# Editing a nanobody against a MarR-type protein

The target is an HTH marR-type domain-containing protein from Latilactobacillus fuchuensis.

Target sequence: MVNQLEKMISIYNRMIREYLNRELRPYNLSESNFYYVLFICDQPGISQKQLLHQLFRQQSIVTKAVNYLIKNDWIEMVIDPNDKRQRLLYPTEHAKAVYPAIKKIAMAGSDYAQTGLTPTETETLNHLVEKAVKHLAPPDQSFE

Starting nanobody, numbered sequentially: EVQLVESGGGLVQAGGSLRLSCVASGITIKNSFMAWYRQPPGNERDWVATINNGGTAYADSVKGRFTVSRDNAKNTLYLQMNSLEPEDTATYYCWDQKAKIWGQGTLVTVSS

Modelled complex:
């Protein structure tokens, strides 16, 4: 009577991440960093603090991903002239040009995750997982 | 000094083919992430293709007609362009991620 739910969710998540990594490899991106490119393209000038708040991730993980993206010409970081402790993030020309292709991969990852499920089954799964996550998360956490 | 120099552009009839070259100096392109871009007259620079050790990717507008490749011995990136259309008329640039640099471009004109 091992916890089958935890096991299957872990395997499911791993399969989705492996799909994304395979599709992202020609772009020099991975499942661990490509959503940051999408967020920053959608919100140019977002601060690193705002990005951290919108993502349910530890600061060290976010910092590592941001540093990789800066090093590899995906984003630029600018010190806020009005608050030198704030770091503002902007997409590069490369990121903006490739953004439609990267967004298409994100949508394909969602389709892959639904493989073998009916639309009703997918809606139920999303609802149940969201319900569980909200009960486990701190009261003020956003998952948008 | 690190430089990327594109060549092979010119005037070609619709349906024709061209092969562009991008010769790198000051860096070794082996294992580099590189790309081709194009800038149509009066427009912004559009992404065309990428290449790294993990493979290649193409914009939808050129998929199946263009092929990116490289020759490490010649330190040169290529773009083979087949079935050219007037909409492919642009200045073509190569780009290298490691050096964060662009070439000066080579003009391709496709006549109808």
């Amino acid at each position: 009577m091992v916890n089958q739910l935890e096991k299957m969710i872990s395997i499911y998540n791993r399969m989705i991440r492996e799909y994304l990594n395979r599709e992202l490899r020609p772009y020099n991106l991975s499942e661990s960093n490509f959503y940051y490119v999408l967020f920053i393209c959608d919100q140019p000038g977002i601060s690193q603090k705002q990005l951290l708040h919108q993502l349910f991730r530890q600061q060290s993980i976010v910092t590592k991903a941001v540093n990789y993206l800066i090093k590899n010409d995906w984003i630029e970081m600018v010190i806020d002239p009005n608050d030198k402790r704030q770091r503002l993030l902007y997409p590069t020309e490369h990121a903006k040009a490739v953004y439609p292709a990267i967004k298409k991969i994100a949508m394909a990852g969602s389709d892959y995750a639904q493989t073998g499920l009916t639309p009703t089954e997918t809606e139920t799964l999303n609802h149940l997982v969201e319900k569980a996550v909200k009960h486990l998360a701190p009261p003020d956490q956003s998952f948008e | 000094e690190v430089q990327l120099v594109e060549s092979g552009g010119g005037l070609v009839q619709a349906g024709g083919s061209l092969r562009l070259s991008c010769v790198a100096s000051g860096i070794t392109i082996k294992n580099s992430f590189m790309a081709w871009y194009r800038q149509p007259p009066g427009n912004e620079r559009d992404w065309v293709a990428t290449i790294n050790n993990g493979g290649t990717a193409y914009a939808d507008s050129v998929k199946g007609r263009f092929t990116v490749s490289r020759d490490n011995a010649k330190n040169t990136l290529y773009l083979q362009m087949n079935s050219l259309e007037p909409e492919d008329t642009a200045t073509y640039y190569c780009w290298d991620q490691k050096a964060k640099i662009w070439g000066q471009g080579t003009l391709v004109t496709v006549s109808s």

Nothing here is measured: all structures and effects on binding are model predictions.

## Design 1

Binder F33 in CDR1 packs against target Y27, N28 and H94, and A57 in CDR2 against Y27. What do F33→R and A57→T do together?

The pair is computed to be unfavorable, and the starting nanobody remains the incumbent. No reliable pose emerges. Burying a charge at 33 may be costly, but neither edit is isolated.

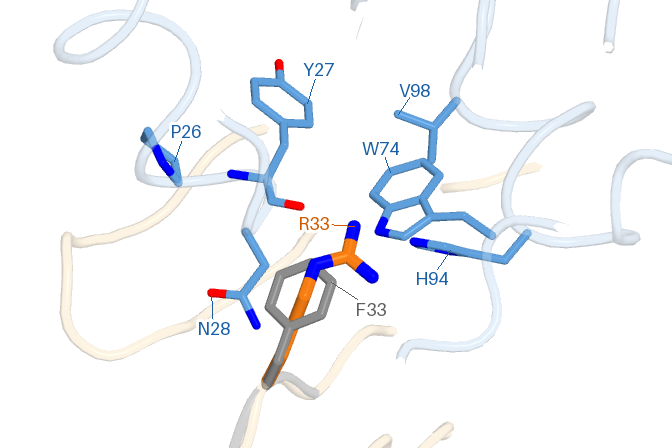
F33→R overlaid on the earlier pose near target Y27, N28 and H94, with the old side chain gray, the new orange and target residues blue. The close-ups each come from a single predicted structure, whose polar contacts are dashed; the text follows the consensus of the predictions, so the two can differ.

## Design 2

Q97 in CDR3 hydrogen-bonds to target N28 and the backbone of N72, and also rests against N72. How does Q97→L fare?

It is computed to be unfavorable, with no dependable placement on the target. Leucine's side chain cannot form hydrogen bonds, which probably explains the loss.

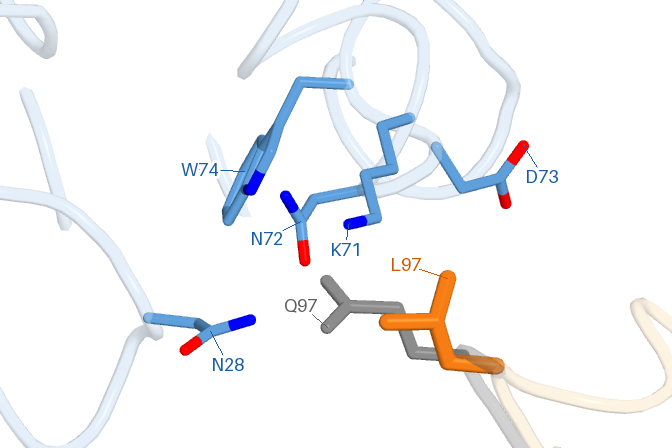
Q97→L near target N28, N72 and W74.

## Design 3

F33 and A57 both lie against target Y27, with F33 also meeting N28 and H94. What follows from F33→Q with A57→M?

The computed effect is unfavorable and the pose uncertain. A buried amide at 33 or crowding at 57 could be responsible.

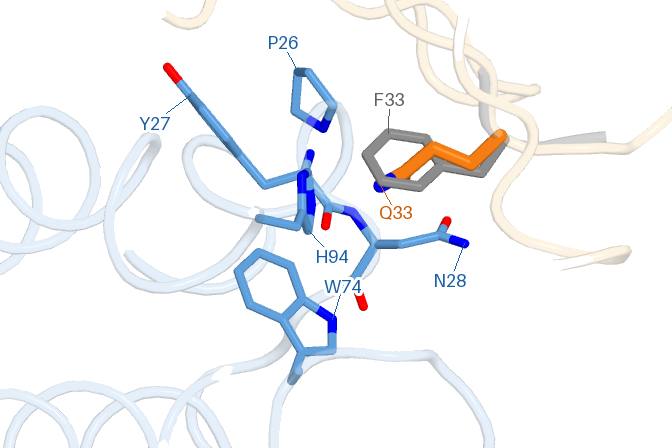
F33→Q overlaid on the earlier pose near target Y27, N28 and H94.

## Design 4

T56 in CDR2 grazes target P26, while K100 in CDR3 hydrogen-bonds to the I70 backbone and lies against D73. What about T56→S with K100→F?

Together they are computed to be unfavorable, and the model cannot settle on a pose. Phenylalanine lacks lysine's donor group and positive charge, a plausible cause, although T56→S may contribute.

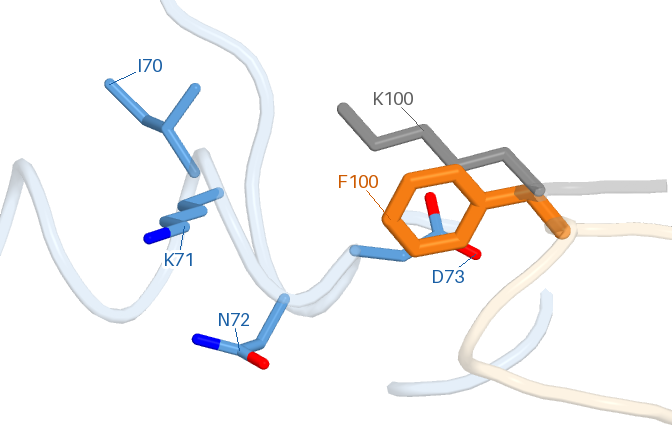
K100→F near target I70, K71 and D73.

## Design 5

Q97 forms hydrogen bonds with target N28 and N72. Methionine has a similar length, so what does Q97→M do?

This edit is computed to be unfavorable and leaves the binder's placement in doubt. Reach without the amide is apparently insufficient.

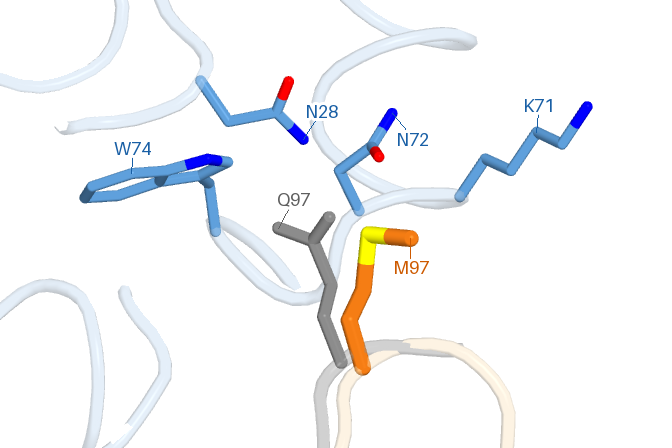
Q97→M near target N28, N72 and W74.

## Design 6

W95 in CDR3 hydrogen-bonds to target D73 and packs against D73 and H94. K100 contacts the I70 backbone and D73. How do W95→H and K100→W fare?

The combination is computed to be unfavorable, without a trustworthy pose. Histidine can still donate a hydrogen bond, so losing lysine, as in design 4, is the likelier but unproven cause.

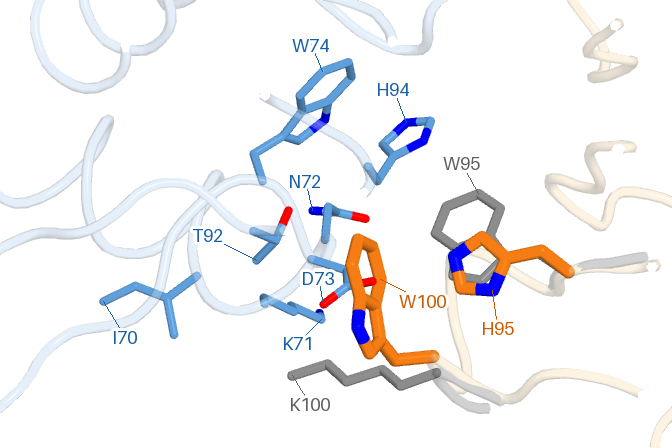
W95→H and K100→W overlaid on the earlier pose near target I70, D73 and H94.

## Design 7

A57 rests against target Y27. What is the effect of A57→P?

The edit is computed to be favorable, and this design becomes the incumbent. P57 packs against both target P26 and Y27, although binder T50 loses its hydrogen bond to the P26 backbone. Proline probably helps by adding compact nonpolar surface and stiffening CDR2.

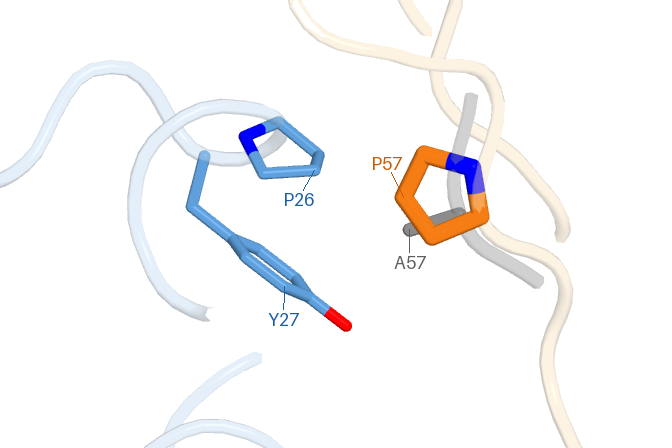
A57→P beside target P26 and Y27.

## Design 8

In the incumbent, F33 packs against target Y27 and N28. What does F33→T do?

It is computed to be roughly neutral and is not kept. T33 only brushes N28, and binder N52 loses its hydrogen bond to the target R25 backbone. The aromatic ring seems dispensable, though the contacts do not explain why these losses cost so little.

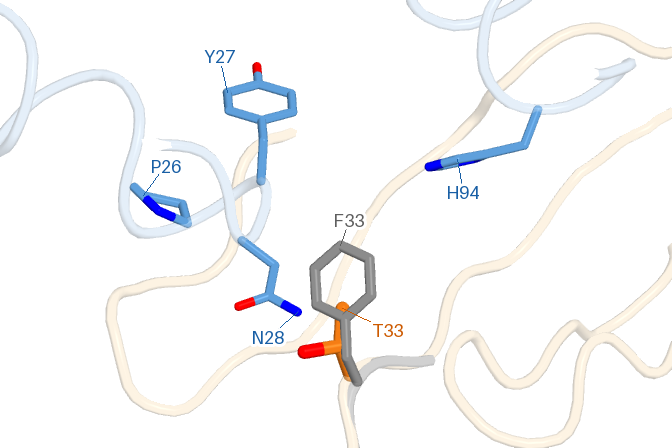
F33→T near target Y27 and N28.

## Design 9

F33 meets target Y27 and N28, while G54 in CDR2 skims R25 and P26. What happens when F33→T accompanies G54→Y?

The pair is computed to be strongly favorable, and both edits enter the incumbent. T33 packs against N28, and Y54 against R25. Since F33→T alone was neutral, the gain probably comes from G54→Y, perhaps helped by its partner. An aromatic ring suits arginine's long chain and flat, charged tip.

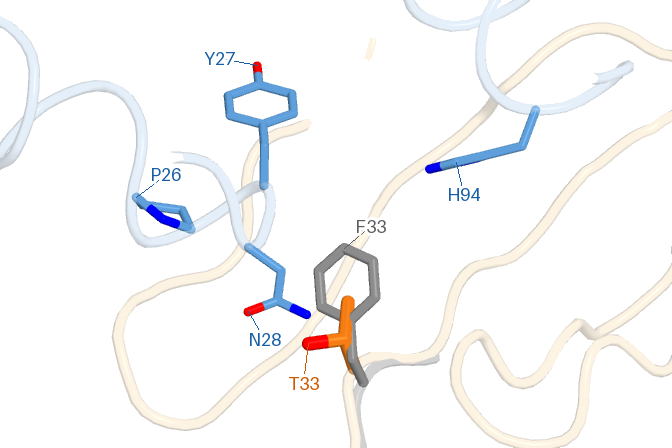
F33→T near target Y27, N28 and H94.

## Design 10

Q97 packs against target N28 and N72, hydrogen-bonding to N28 and the N72 backbone. How does a different polar residue, Q97→T, fare?

The change is computed to be strongly unfavorable, and no credible pose remains. Threonine is probably too short to bridge these partners. With designs 2 and 5, this suggests a need for both length and polarity.

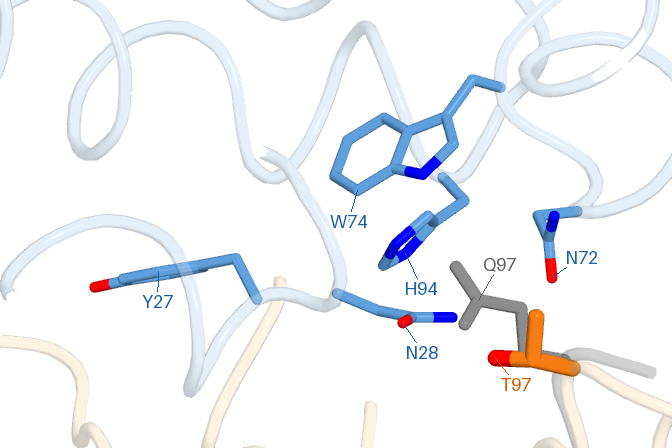
Q97→T overlaid on the earlier pose near target N28, N72 and W74.

## Design 11

T50 in CDR2 now makes only glancing contact with target P26. What comes of T50→P?

The computed result is unfavorable. P50 packs against target Y27, while binder framework residue W47 loses Y27 and gains a hydrogen bond to the target A97 backbone. The new contact may merely displace a better one, and proline may strain the backbone.

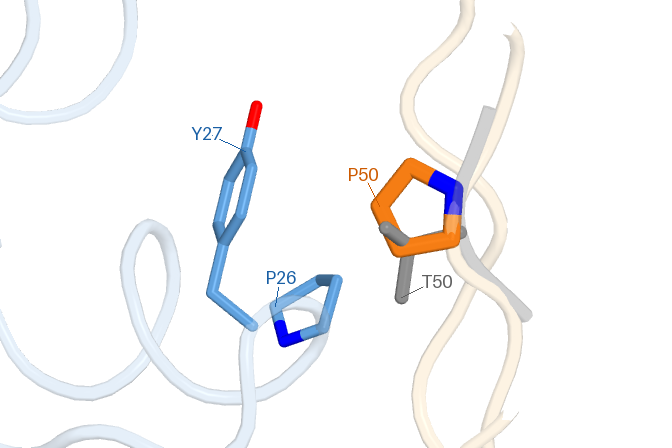
T50→P beside target P26 and Y27.

## Design 12

G55 in CDR2 grazes target P26, and Q97 bridges N28 and N72. What do G55→P and Q97→T do jointly?

They are computed to be strongly unfavorable, with the pose unresolved. Q97→T alone already has a large predicted cost, so this reveals little about G55→P.

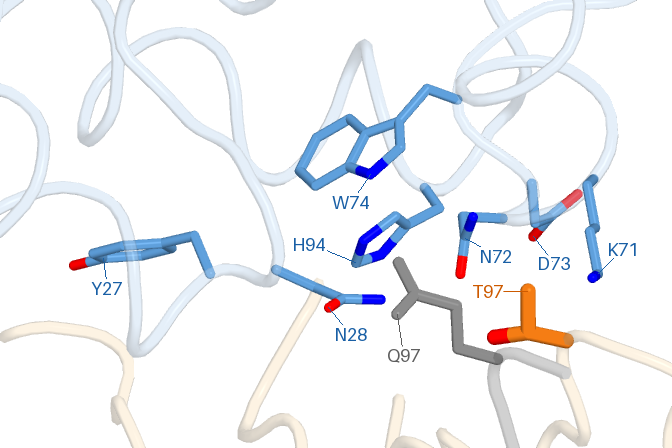
Q97→T near target N28, N72 and W74.

## Design 13

N52 in CDR2 hydrogen-bonds to the backbone of target R25 and P26 and packs against P26. How does N52→P fare?

Proline here is computed to be strongly unfavorable, and the model finds no convincing placement. It cannot donate hydrogen bonds and may also distort the loop.

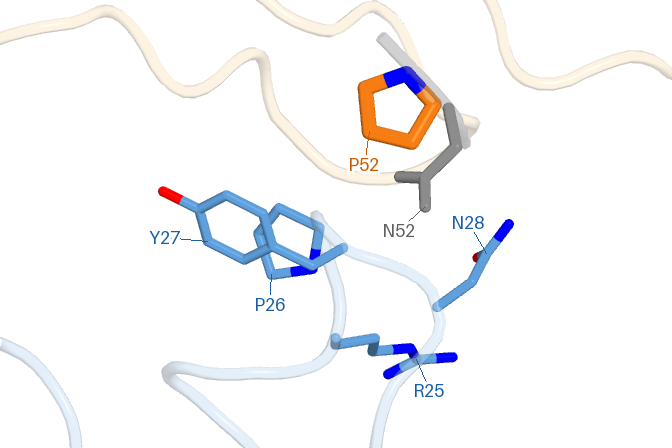
N52→P near target R25 and P26.

## Design 14

P57 lies against target P26 and Y27. What does P57→G do?

Glycine is computed to be unfavorable. It scarcely reaches Y27, and elsewhere binder R45 stops packing against target E93 and W95 loses its hydrogen bond to D73. Less packing and a looser loop may let the whole binder shift.

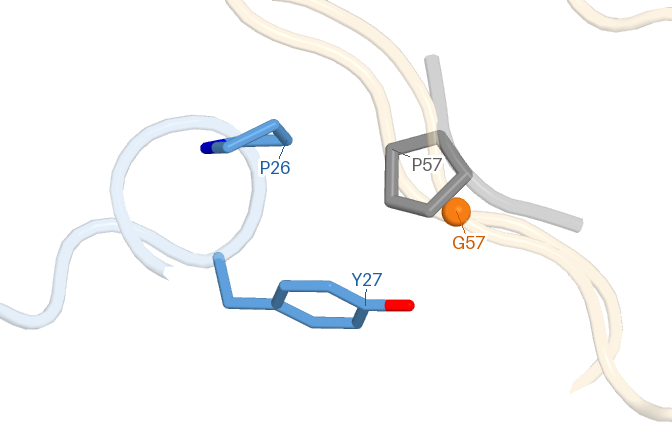
P57→G beside target P26 and Y27.

## Design 15

T50 lightly contacts target P26. What is the effect of the much larger side chain in T50→W?

The effect is computed to be strongly unfavorable, leaving no reliable pose. Tryptophan probably crowds the interface: light contact need not mean spare room.

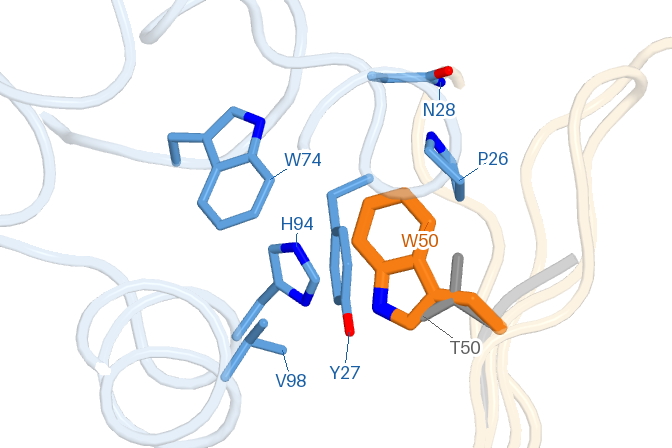
T50→W near target P26, Y27 and H94.

## Design 16

Y54 packs against target R25. W95 hydrogen-bonds to D73 and packs against D73 and H94. What follows from Y54→F with W95→H?

This pair is computed to be favorable and joins the incumbent. Both new residues retain their predecessors' contacts. Binder Y37 gains packing against target V98, while Q97 leaves N72 and gains hydrogen bonds to W74 and the Y27 backbone. The smaller histidine may let the binder reseat, but neither edit can be credited separately.

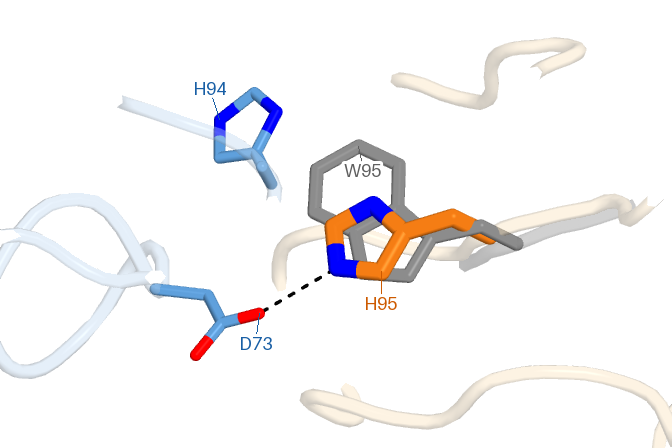
W95→H beside target D73 and H94.

## Design 17

P57 packs against target P26 and Y27, and H95 against D73 and H94, with a hydrogen bond to D73. How do P57→F and H95→Y fare?

Together they are computed to be strongly unfavorable, so the incumbent stands. F57 trades Y27 for R25, and Y95 keeps the D73 hydrogen bond but loses that packing. Binder Y37 stops packing against target H94, and W47 against A97 and V98. New contacts from T33, W47 and Q97 apparently fail to compensate. Either larger ring could be displacing the framework.

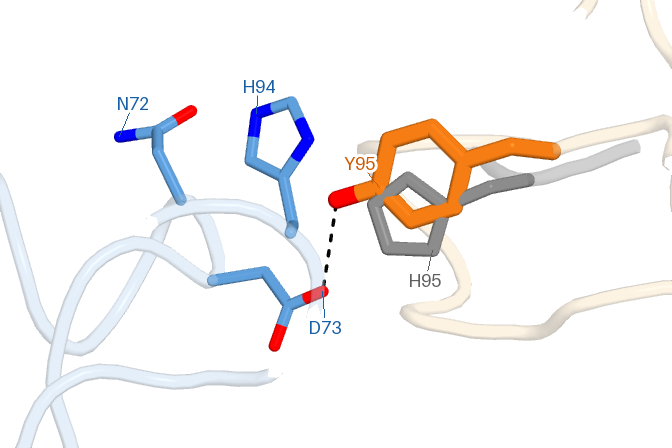
H95→Y near target N72, D73 and H94.

## What this target wants

Design 16 is the best overall. It carries F33→T, G54→F, A57→P and W95→H, and is computed to be strongly favorable relative to the start, with a confidently predicted interface.

Final sequence: EVQLVESGGGLVQAGGSLRLSCVASGITIKNSTMAWYRQPPGNERDWVATINNFGTPYADSVKGRFTVSRDNAKNTLYLQMNSLEPEDTATYYCHDQKAKIWGQGTLVTVSS

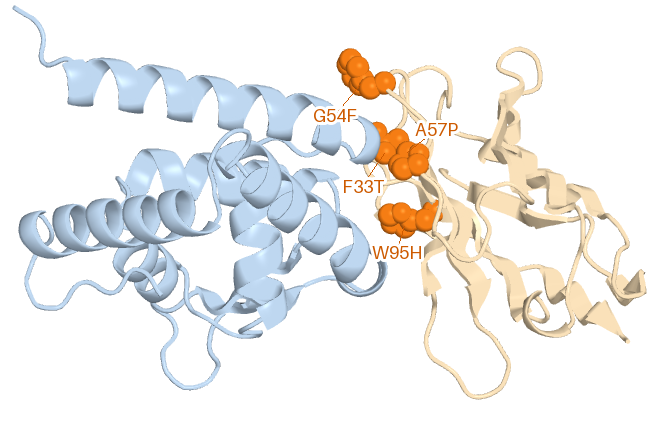
The final complex, with the target pale blue, the binder pale orange and side chains differing from the start as orange spheres.

In CDR2, the predictions favor an aromatic at 54 against target R25, asparagine at 52 bonding to the R25 and P26 backbone, and proline at 57 against P26 and Y27. Position 33 accepts threonine beside target N28.

In CDR3, they favor glutamine at 97, whose long polar side chain reaches target Y27, N28 and W74. Position 95 appears suited to a hydrogen-bonding ring such as histidine beside target D73 and H94. Lysine at 100 bonds to the target I70 backbone and seems worth keeping, though it is never edited alone.

The framework contacts are modelled but untested by edits. Binder Y37, W47 and W102 together cover target Y27, H94, A97, V98 and A101, and binder D60 forms a salt bridge with target K104.

The predictions argue against nonpolar or short residues at 97, proline at 50 or 52, tryptophan at 50 and glycine at 57. Less certainly, they disfavor aromatics at 100 and enlarging 57 and 95 together.